The target was a bacterial integrase core domain.

Target sequence: MPNEKWVTDITEFKCAEGKVYLSPIKDLFNNEIIAYDVARSPNFEQITRMLTQAVNRLAGEKPILHSDQGWQYQMVGYQEILKKYGIKQSMSRKGNCLDNGAMESFFGRLKTECYFGKRFETFEQLEKVIHEYIHYYNNERIQVKLKGLSPVEYRTQSLN

Starting minibinder sequence: MTEKEVIQYYDVKYDAAMDKLKEAYEKNPGDEEIIGEAYKEWRIELYKLLKERLAALQEARRNQ

In silico complex, binder last:
């Protein structure tokens, strides 16, 4: 079912102006990126913007949100937001890191499809490419494991 | 191979590698040493596949 288990992580990119950080949430039901934020700094504000998008998708569901043990996910403010919306926090250990792999695979696919081997001058250029890739990924990029459907198509058919 | 064909080809390989990792978790519940080693081996395979895919995508783009 959608909104049962979510995974989040942060990855870094570079452009000529400096570093760029992508913080997404992936729904493990259909591999959909349901929320994300692109920022110049990996801070609490980035996480808050991302979480606001994610909770707006909920209609009473109480998902598990899995992450690594990064400092971002140990912040009291992050944990209080999860508690407010009934989102259960899970953090990786040796025995439960399988879900982290789903996001690591997504980052690798994103970077090899639209980032590696290219040069970006500004934050806005790279941000635009990331926005366009995620839209393509969710709505147009078919996946064999989703019966040849995109994440959004798969979710839509599963609800019917 | 076209870019679309490269993407699909490597998606199959990513899925197979993930299925192997899932199988290790299922066969060894709670065995953190075996599961941890399987995860490390999966990451090695993932990055190998990503490198191969990048090269194949670059070749496909040069032929367009």
């Amino acid at each position: 079912m959608p909104n049962e288990k979510w995974v989040t992580d942060i990855t870094e990119f570079k452009c000529a102006e400096g570093k760029v950080y992508l913080s997404p949430i992936k729904d493990l039901f259909n591999n959909e990126i349901i929320a994300y934020d692109v920022a110049r700094s990996p801070n609490f504000e980035q996480i808050t913007r991302m979480l606001t998008q994610a909770v707006n998708r909920l209609a009473g569901e109480k998902p598990i949100l899995h992450s690594d043990q990064g400092w971002q996910y140990q912040m009291v403010g992050y944990q209080e937001i999860l508690k407010k919306y009934g989102i259960k926090q899970s953090m990786s250990r040796k025995g439960n890191c399988l879900d982290n792999g789903a996001m690591e695979s997504f980052f690798g696919r994103l970077k090899t499809e639209c980032y590696f081997g290219k040069r970006f001058e500004t934050f806005e250029q790279l941000e635009k490419v990331i926005h366009e890739y995620i839209h393509y990924y969710n709505n147009e990029r078919i996946q064999v494991k989703l019966k040849g459907l995109s994440p959004v198509e798969y979710r839509t058919q599963s609800l019917n | 191979m076209t870019e679309k064909e490269v993407i699909q080809y490597y998606d199959v390989k990513y899925d197979a590698a993930m299925d192997k990792l899932k199988e290790a978790y299922e066969k060894n519940p709670g065995d953190e040493e075996i599961i941890g080693e399987a995860y490390k081996e999966w990451r090695i395979e993932l990055y190998k596949l990503l490198k191969e895919r990048l090269a194949a995508l670059q070749e496909a783009r040069r032929n367009q």

Every structure and every effect on binding described here was predicted by computer, and none was measured.

## Round 1: Positions 11, 43 and 58

The binder received Asp11→Gly in helix 1, with Arg43→Leu and Gln58→Met in helix 2. The old residues' contacts were unknown, because the starting design could not be placed reliably on the target. Relative to that design, the first parent, the edits were predicted to disfavor complex formation and were dropped. The variant's placement was uncertain too. Losing two charges or putting flexible glycine in a helix may have hurt.

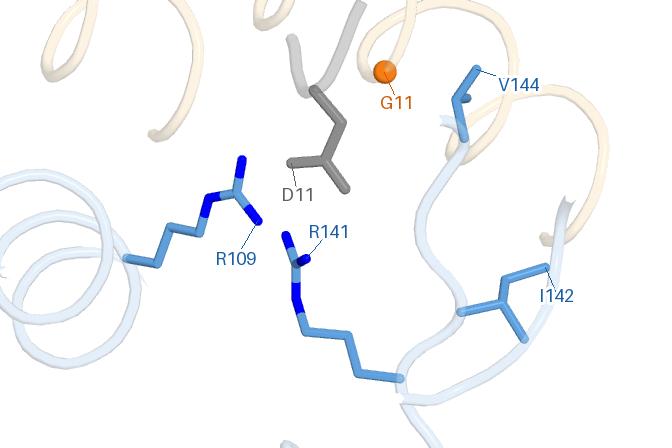
Binder edit Asp11→Gly with target Arg109, Arg141, Ile142 and Val144, showing the old side chain in gray, the new residue in orange and target residues in blue. Only one of the repeated predictions is pictured each time, with dashes for its possible hydrogen bonds; only those that persist from model to model count as bonds in the text.

## Round 2: Positions 7, 43 and 46

Ile7→Val shortened a side chain in the binder's first helix, while Arg43→Phe and Leu46→Met altered the second, all at sites with no known contacts. The variant's predicted affinity was about the same as the parent's, and the parent stayed. No dependable binding mode emerged to show whether the edits were each neutral or offset one another.

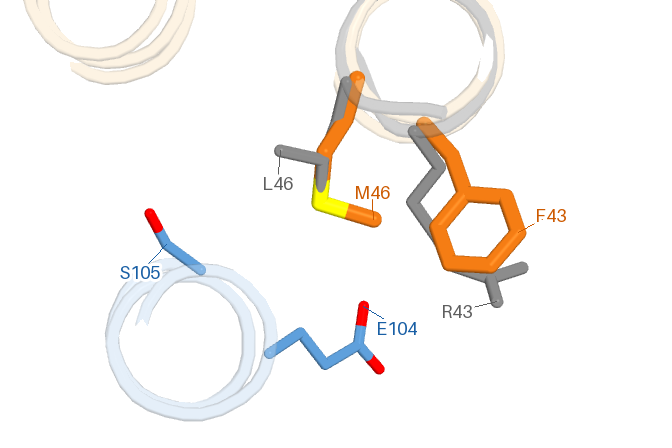
Binder edits Leu46→Met and Arg43→Phe with target Glu104 and Ser105.

## Round 3: Position 11

Asp11→Trp alone replaced the binder's small acid, its partners undefined, with a large aromatic ring. The variant was predicted to rank below the parent as a binder and was discarded. Its contacts could not be assigned, so either the added bulk or the lost carboxylate could have been responsible.

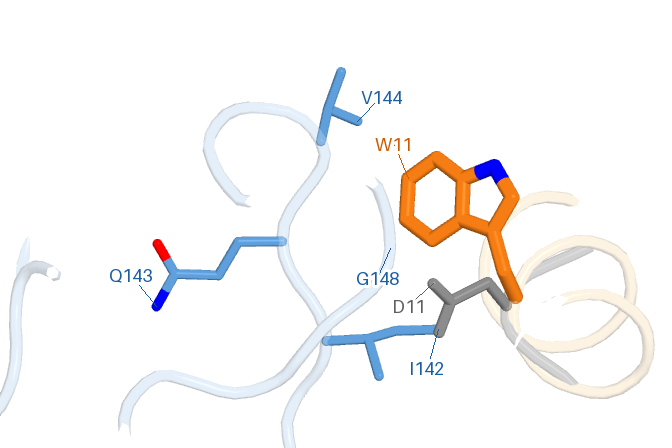
Binder edit Asp11→Trp with target Ile142, Gln143, Val144 and Gly148, the parent overlaid on the new pose.

## Round 4: Positions 18, 19 and 43

Met18→Asn, Asp19→Gln and Arg43→Ser put neutral polar groups at three binder sites whose contacts were unresolved. Swapping them in gave a weaker predicted binder, which was set aside. It had no clear position on the target. Asparagine and serine favor helices less than methionine and arginine do, which may have contributed.

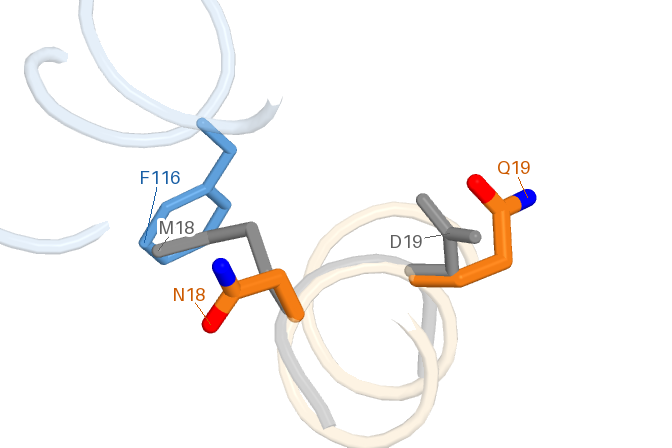
Binder edits Met18→Asn and Asp19→Gln with target Phe116, the parent overlaid on the new pose.

## Round 5: Position 11

Asp11→Ala trimmed the binder's aspartate, still without known partners, to a methyl side chain. In the prediction, this seemed to disfavor complex formation relative to the parent, so aspartate stayed. The pose remained doubtful. Since alanine is small and suits helices, loss of the aspartate itself looked a likelier cause than crowding or a disturbed helix.

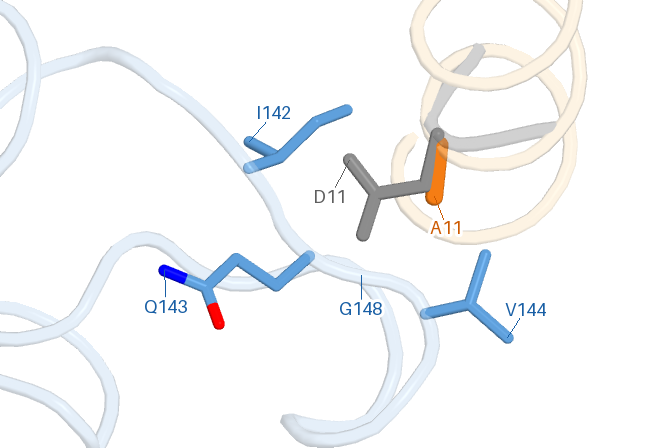
Binder edit Asp11→Ala with target Ile142, Gln143, Val144 and Gly148, the parent overlaid on the new pose.

## Round 6: Positions 11, 12 and 19

Asp11→Glu and Asp19→Glu lengthened two acids in the binder's first helix, and Val12→Gln made a nonpolar site polar. None had established contacts. Computed affinity was lower than the parent's, and the edits were dropped. No trustworthy interface explained the loss, but keeping the same charges was evidently not enough.

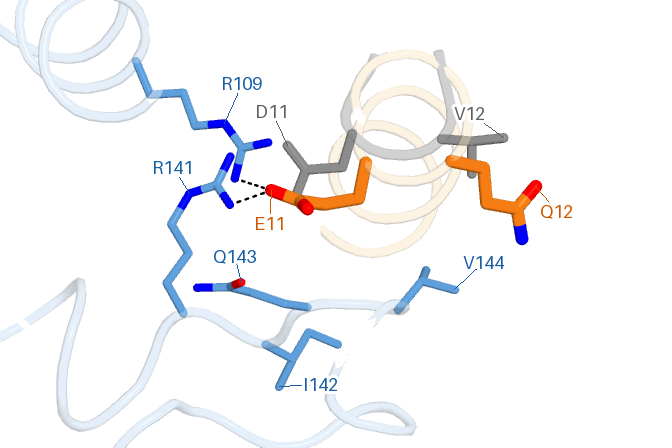
Binder edits Asp11→Glu and Val12→Gln with target Arg109, Arg141, Ile142, Gln143 and Val144.

## Round 7: Positions 21, 43 and 57

Leu21→Asp, Arg43→Glu and Leu57→Glu placed acids at three binder sites with undetermined partners. With these edits, the design was expected to rank below the parent as a binder and was not kept. Its placement stayed ambiguous, leaving both the lost hydrophobic surface and the added negative charge as possible causes.

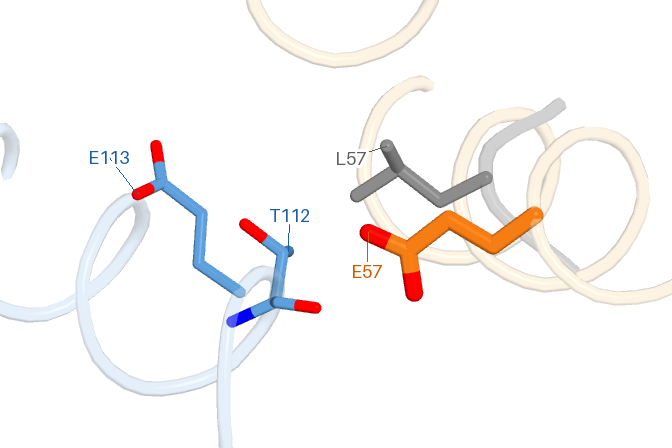
Binder edit Leu57→Glu with target Thr112 and Glu113.

## Round 8: Positions 12, 32 and 54

Val12→Asp added an acid to the binder's first helix, while Glu32→Thr removed one from the second and Leu54→Trp added bulk there. What the old residues touched was unknown. The swaps left a weaker binder in the prediction, and the parent was retained. Without a credible pose, no single edit could be blamed.

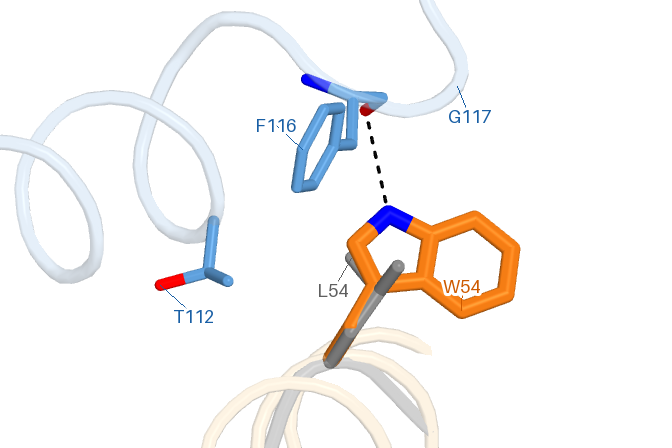
Binder edit Leu54→Trp with target Thr112, Phe116 and Gly117.

## Round 9: Positions 15, 50 and 53

The binder took Asp15→Leu, Leu50→Lys and Arg53→Lys, again at sites with unassigned contacts. Compared with the parent, the set was predicted to disfavor complex formation and was dropped. The new contacts were also unclear. A charge in place of Leu50 might have disturbed nonpolar packing, though that edit was not isolated.

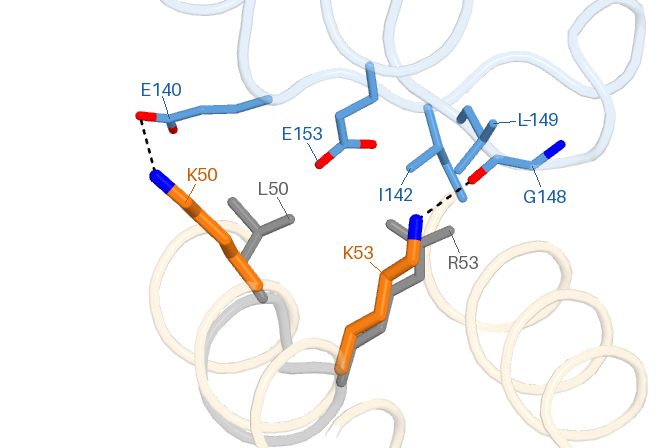
Binder edits Arg53→Lys and Leu50→Lys with target Glu140, Ile142, Gly148, Leu149 and Glu153, the parent overlaid on the new pose.

## Round 10: Positions 19, 21 and 46

Asp19→Leu and Leu21→Gln shifted the hydrophobic pattern of the binder's first helix, and Leu46→Ile moved a side-chain branch toward the backbone in the second. Their earlier contacts were undefined. Modelled affinity was lower than that of the parent, which stayed. No settled interface appeared, and poorer packing between the helices was only one possibility.

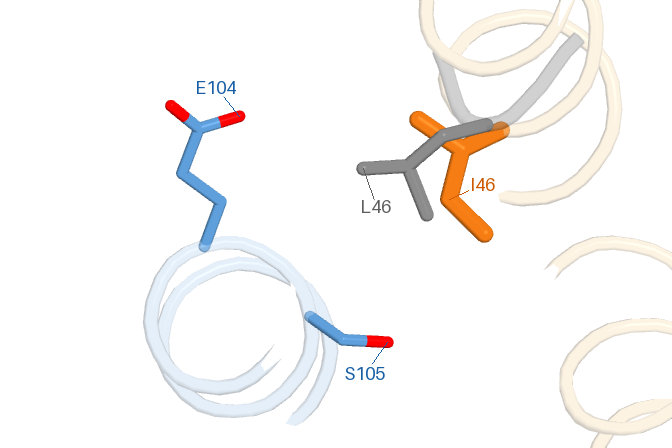
Binder edit Leu46→Ile with target Glu104 and Ser105.

## Round 11: Position 11

Asp11→Asn kept the approximate shape of this binder residue, whose partners remained unknown, while removing its charge. The variant was predicted to rank below the parent as a binder and was discarded. Although it could not be positioned reliably, this edit, together with alanine and tryptophan, suggested that the negative charge mattered.

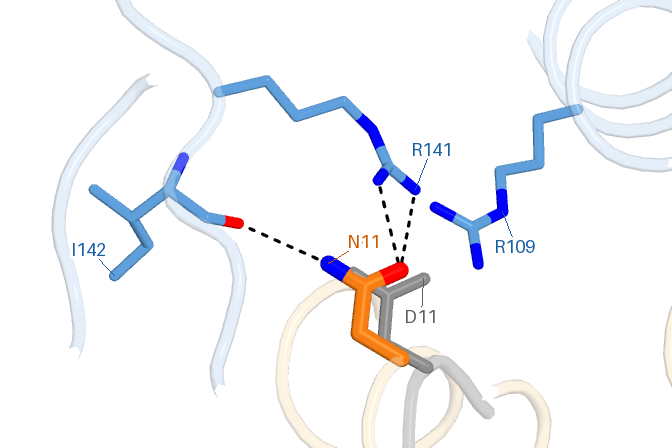
Binder edit Asp11→Asn with target Arg109, Arg141 and Ile142.

## Round 12: Position 35

Ile35→Gln replaced a hydrophobic residue of unknown contacts early in the binder's second helix. Swapping it in gave a stronger predicted binder, which became the parent. The design now had a defined position on the target, yet Gln35 made no consistent contact with it. The benefit was probably indirect, perhaps because glutamine suits a solvent-exposed helical site better than isoleucine does.

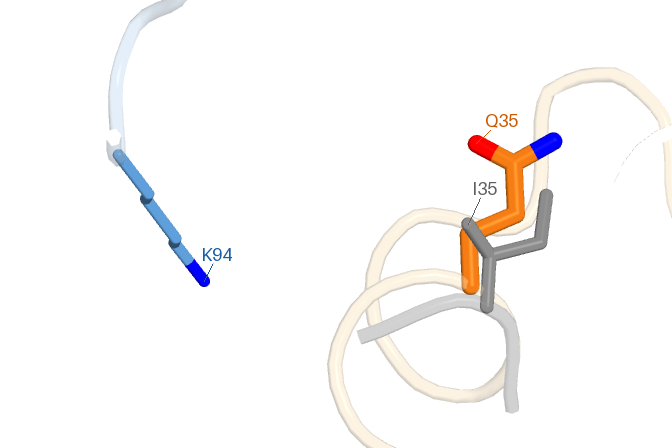
Binder edit Ile35→Gln with target Lys94.

## Round 13: Positions 7, 43 and 46

The edits were Ile7→Lys, Arg43→Lys and Leu46→Phe. In the parent, Ile7 lay against target Glu113, Arg43 leaned on target Glu104 and formed a salt bridge with it, and Leu46 touched target Glu104 and Ser105. The set was predicted to strongly disfavor complex formation relative to the parent and was dropped.

The binder lost its defined placement. Phenylalanine may have been too bulky against the target helix, or Lys7 may have packed less well than isoleucine despite the nearby acid. The three effects could not be separated.

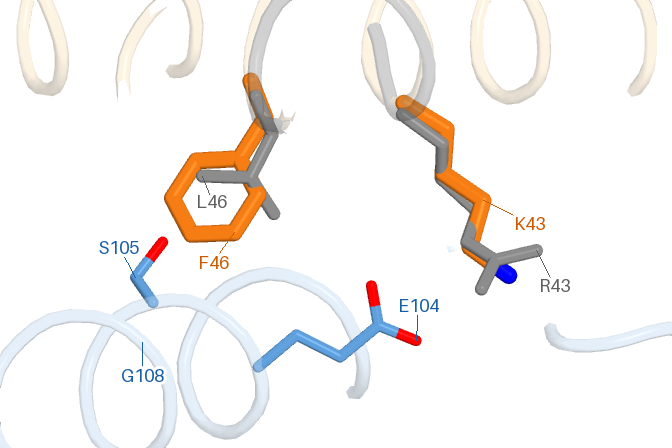
Binder edits Leu46→Phe and Arg43→Lys with target Glu104, Ser105 and Gly108.

## Round 14: Position 54

Leu54→Phe enlarged a binder residue that rested against target Thr112 and Phe116. Predicted affinity was about the same as the parent's, so leucine stayed.

Phe54 still touched target Phe116 but no longer Thr112. Elsewhere, binder Arg53 gained packing against target Arg109, while target Asn96 lost both its backbone hydrogen bond with binder Tyr25 and its contact with binder Tyr39. Pairing two aromatic residues apparently brought no net advantage, perhaps because the gains and losses balanced.

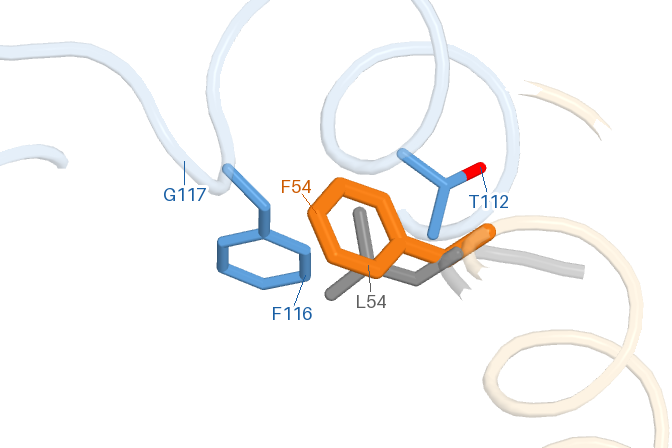
Binder edit Leu54→Phe with target Thr112, Phe116 and Gly117.

## Round 15: Positions 39, 47 and 50

This round combined Tyr39→Arg, Tyr47→Phe and Leu50→Phe. Binder Tyr39 had lain across target Asn96, Cys97 and Gly101, hydrogen bonding to the Gly101 backbone and to Glu104. Binder Tyr47 had also touched and hydrogen bonded to Glu104, and Leu50 had sat against target Gly108 and Thr112. The variant was predicted to rank far below the parent as a binder and was rejected.

No reliable pose survived. The edits removed both tyrosine hydroxyls serving Glu104, and an arginine's opposite charge did not rescue the set. Phe50 may also have crowded the close approach to Gly108, so the blame could not be assigned to one edit.

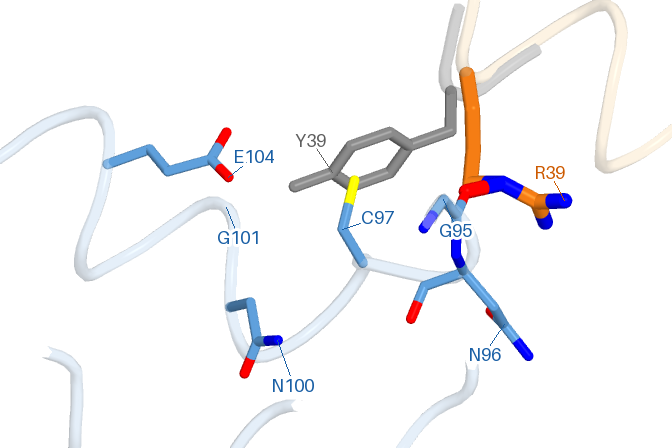
Binder edit Tyr39→Arg with target Gly95, Asn96, Cys97, Asn100, Gly101 and Glu104.

## Round 16: Positions 40, 43 and 53

Lys40→Arg, Arg43→Lys and Arg53→Gln all fell in the binder's second helix. Lys40 had made no lasting target contact, and Arg43 had formed a salt bridge with target Glu104. Arg53 had hydrogen bonded to target Thr112 and both touched and paired with Glu113, but lay near the positive charge of target Arg141. The swaps produced a much stronger predicted binder, and all three were carried forward.

Arg40 likewise had no steady partner, Lys43 kept the packing and salt bridge with Glu104, and Gln53 rested against Thr112. Binder Tyr25 lost its hydrogen bond to the target Asn96 backbone, binder Leu50 lost contact with Thr112, and binder Asp11 now lay near the similarly charged Glu113. Relief of repulsion from Arg141 may have outweighed these costs and the loss of Arg53's polar bonds, but no edit was tested alone.

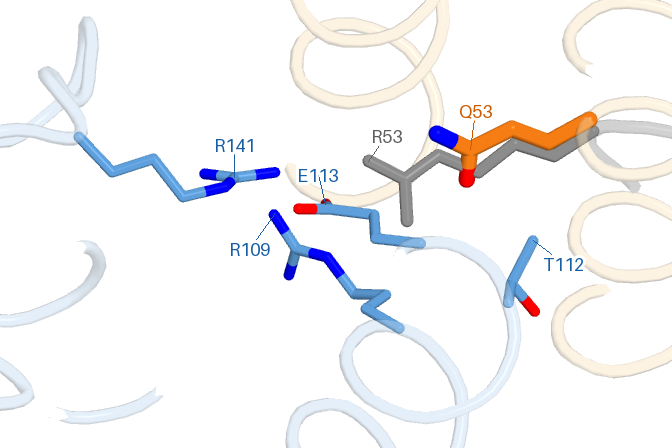
Binder edit Arg53→Gln with target Arg109, Thr112, Glu113 and Arg141.

## Round 17: Position 57

Leu57→Glu put an acid in place of a binder leucine that contacted target Thr112. Relative to the parent, it was predicted to strongly disfavor complex formation and was dropped.

Glu57 lost that contact and sat near target Glu113, whose backbone no longer hydrogen bonded to binder Arg61. A new contact between binder Tyr25 and target Asn96 did not compensate. Trading nonpolar packing for repulsion between acids was the likely cause, and may also have contributed in round 7.

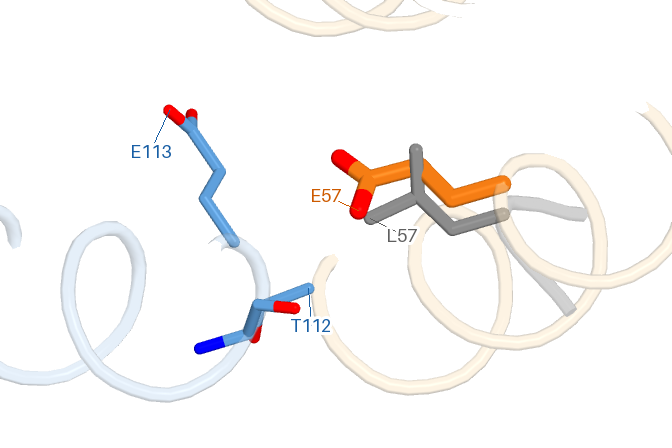
Binder edit Leu57→Glu with target Thr112 and Glu113.

## The final design and the target's preferences

The best design came from round 16 and carried Ile35→Gln, Lys40→Arg, Arg43→Lys and Arg53→Gln. It was predicted to bind far better than the starting design, with a confidently modelled interface.

Final sequence: MTEKEVIQYYDVKYDAAMDKLKEAYEKNPGDEEIQGEAYREWKIELYKLLKEQLAALQEARRNQ

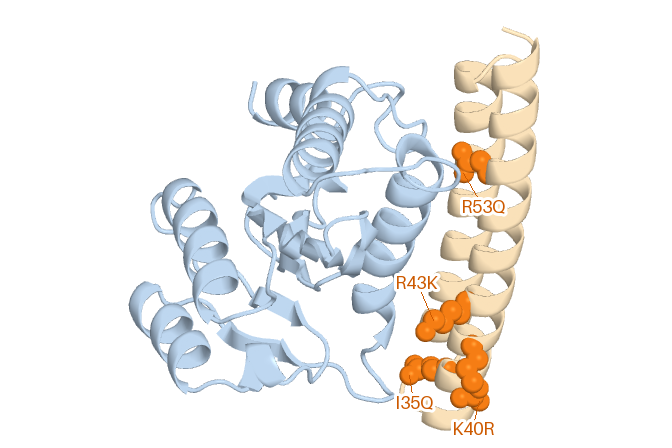
The whole final complex, with the target in pale blue, the binder in pale orange and side chains that differ from the start as orange spheres.

The predictions favored aspartate at binder position 11, which formed salt bridges with target Arg109 and Arg141 in the final complex. Every variant that replaced it fared worse, although glycine and glutamate were tried only alongside other edits. Around target Glu104, the favored arrangement was hydrogen bonds from binder Tyr39 and Tyr47 and a salt bridge from a basic residue at 43. Tyr39 also bonded to the target Gly101 backbone.

Nonpolar and aromatic side chains carried much of the remaining modelled interface. Binder Leu21 and Tyr25 covered target Leu98, Met18 and Trp42 met target Gly101, and Ile7 and Tyr14 lay against target Glu113 and Arg109, respectively. Binder leucines 46, 50, 54 and 57 followed the target from Glu104 to Phe116. Neutral glutamine was favored at 35, outside the contacts, and at 53 as part of a combined change.

The predictions argued most directly against removing Asp11 or placing an acid at 57, beside target Glu113. More tentatively, they discouraged replacing tyrosines 39 and 47, enlarging leucines 46 and 50, or keeping a positive charge at 53 near target Arg141.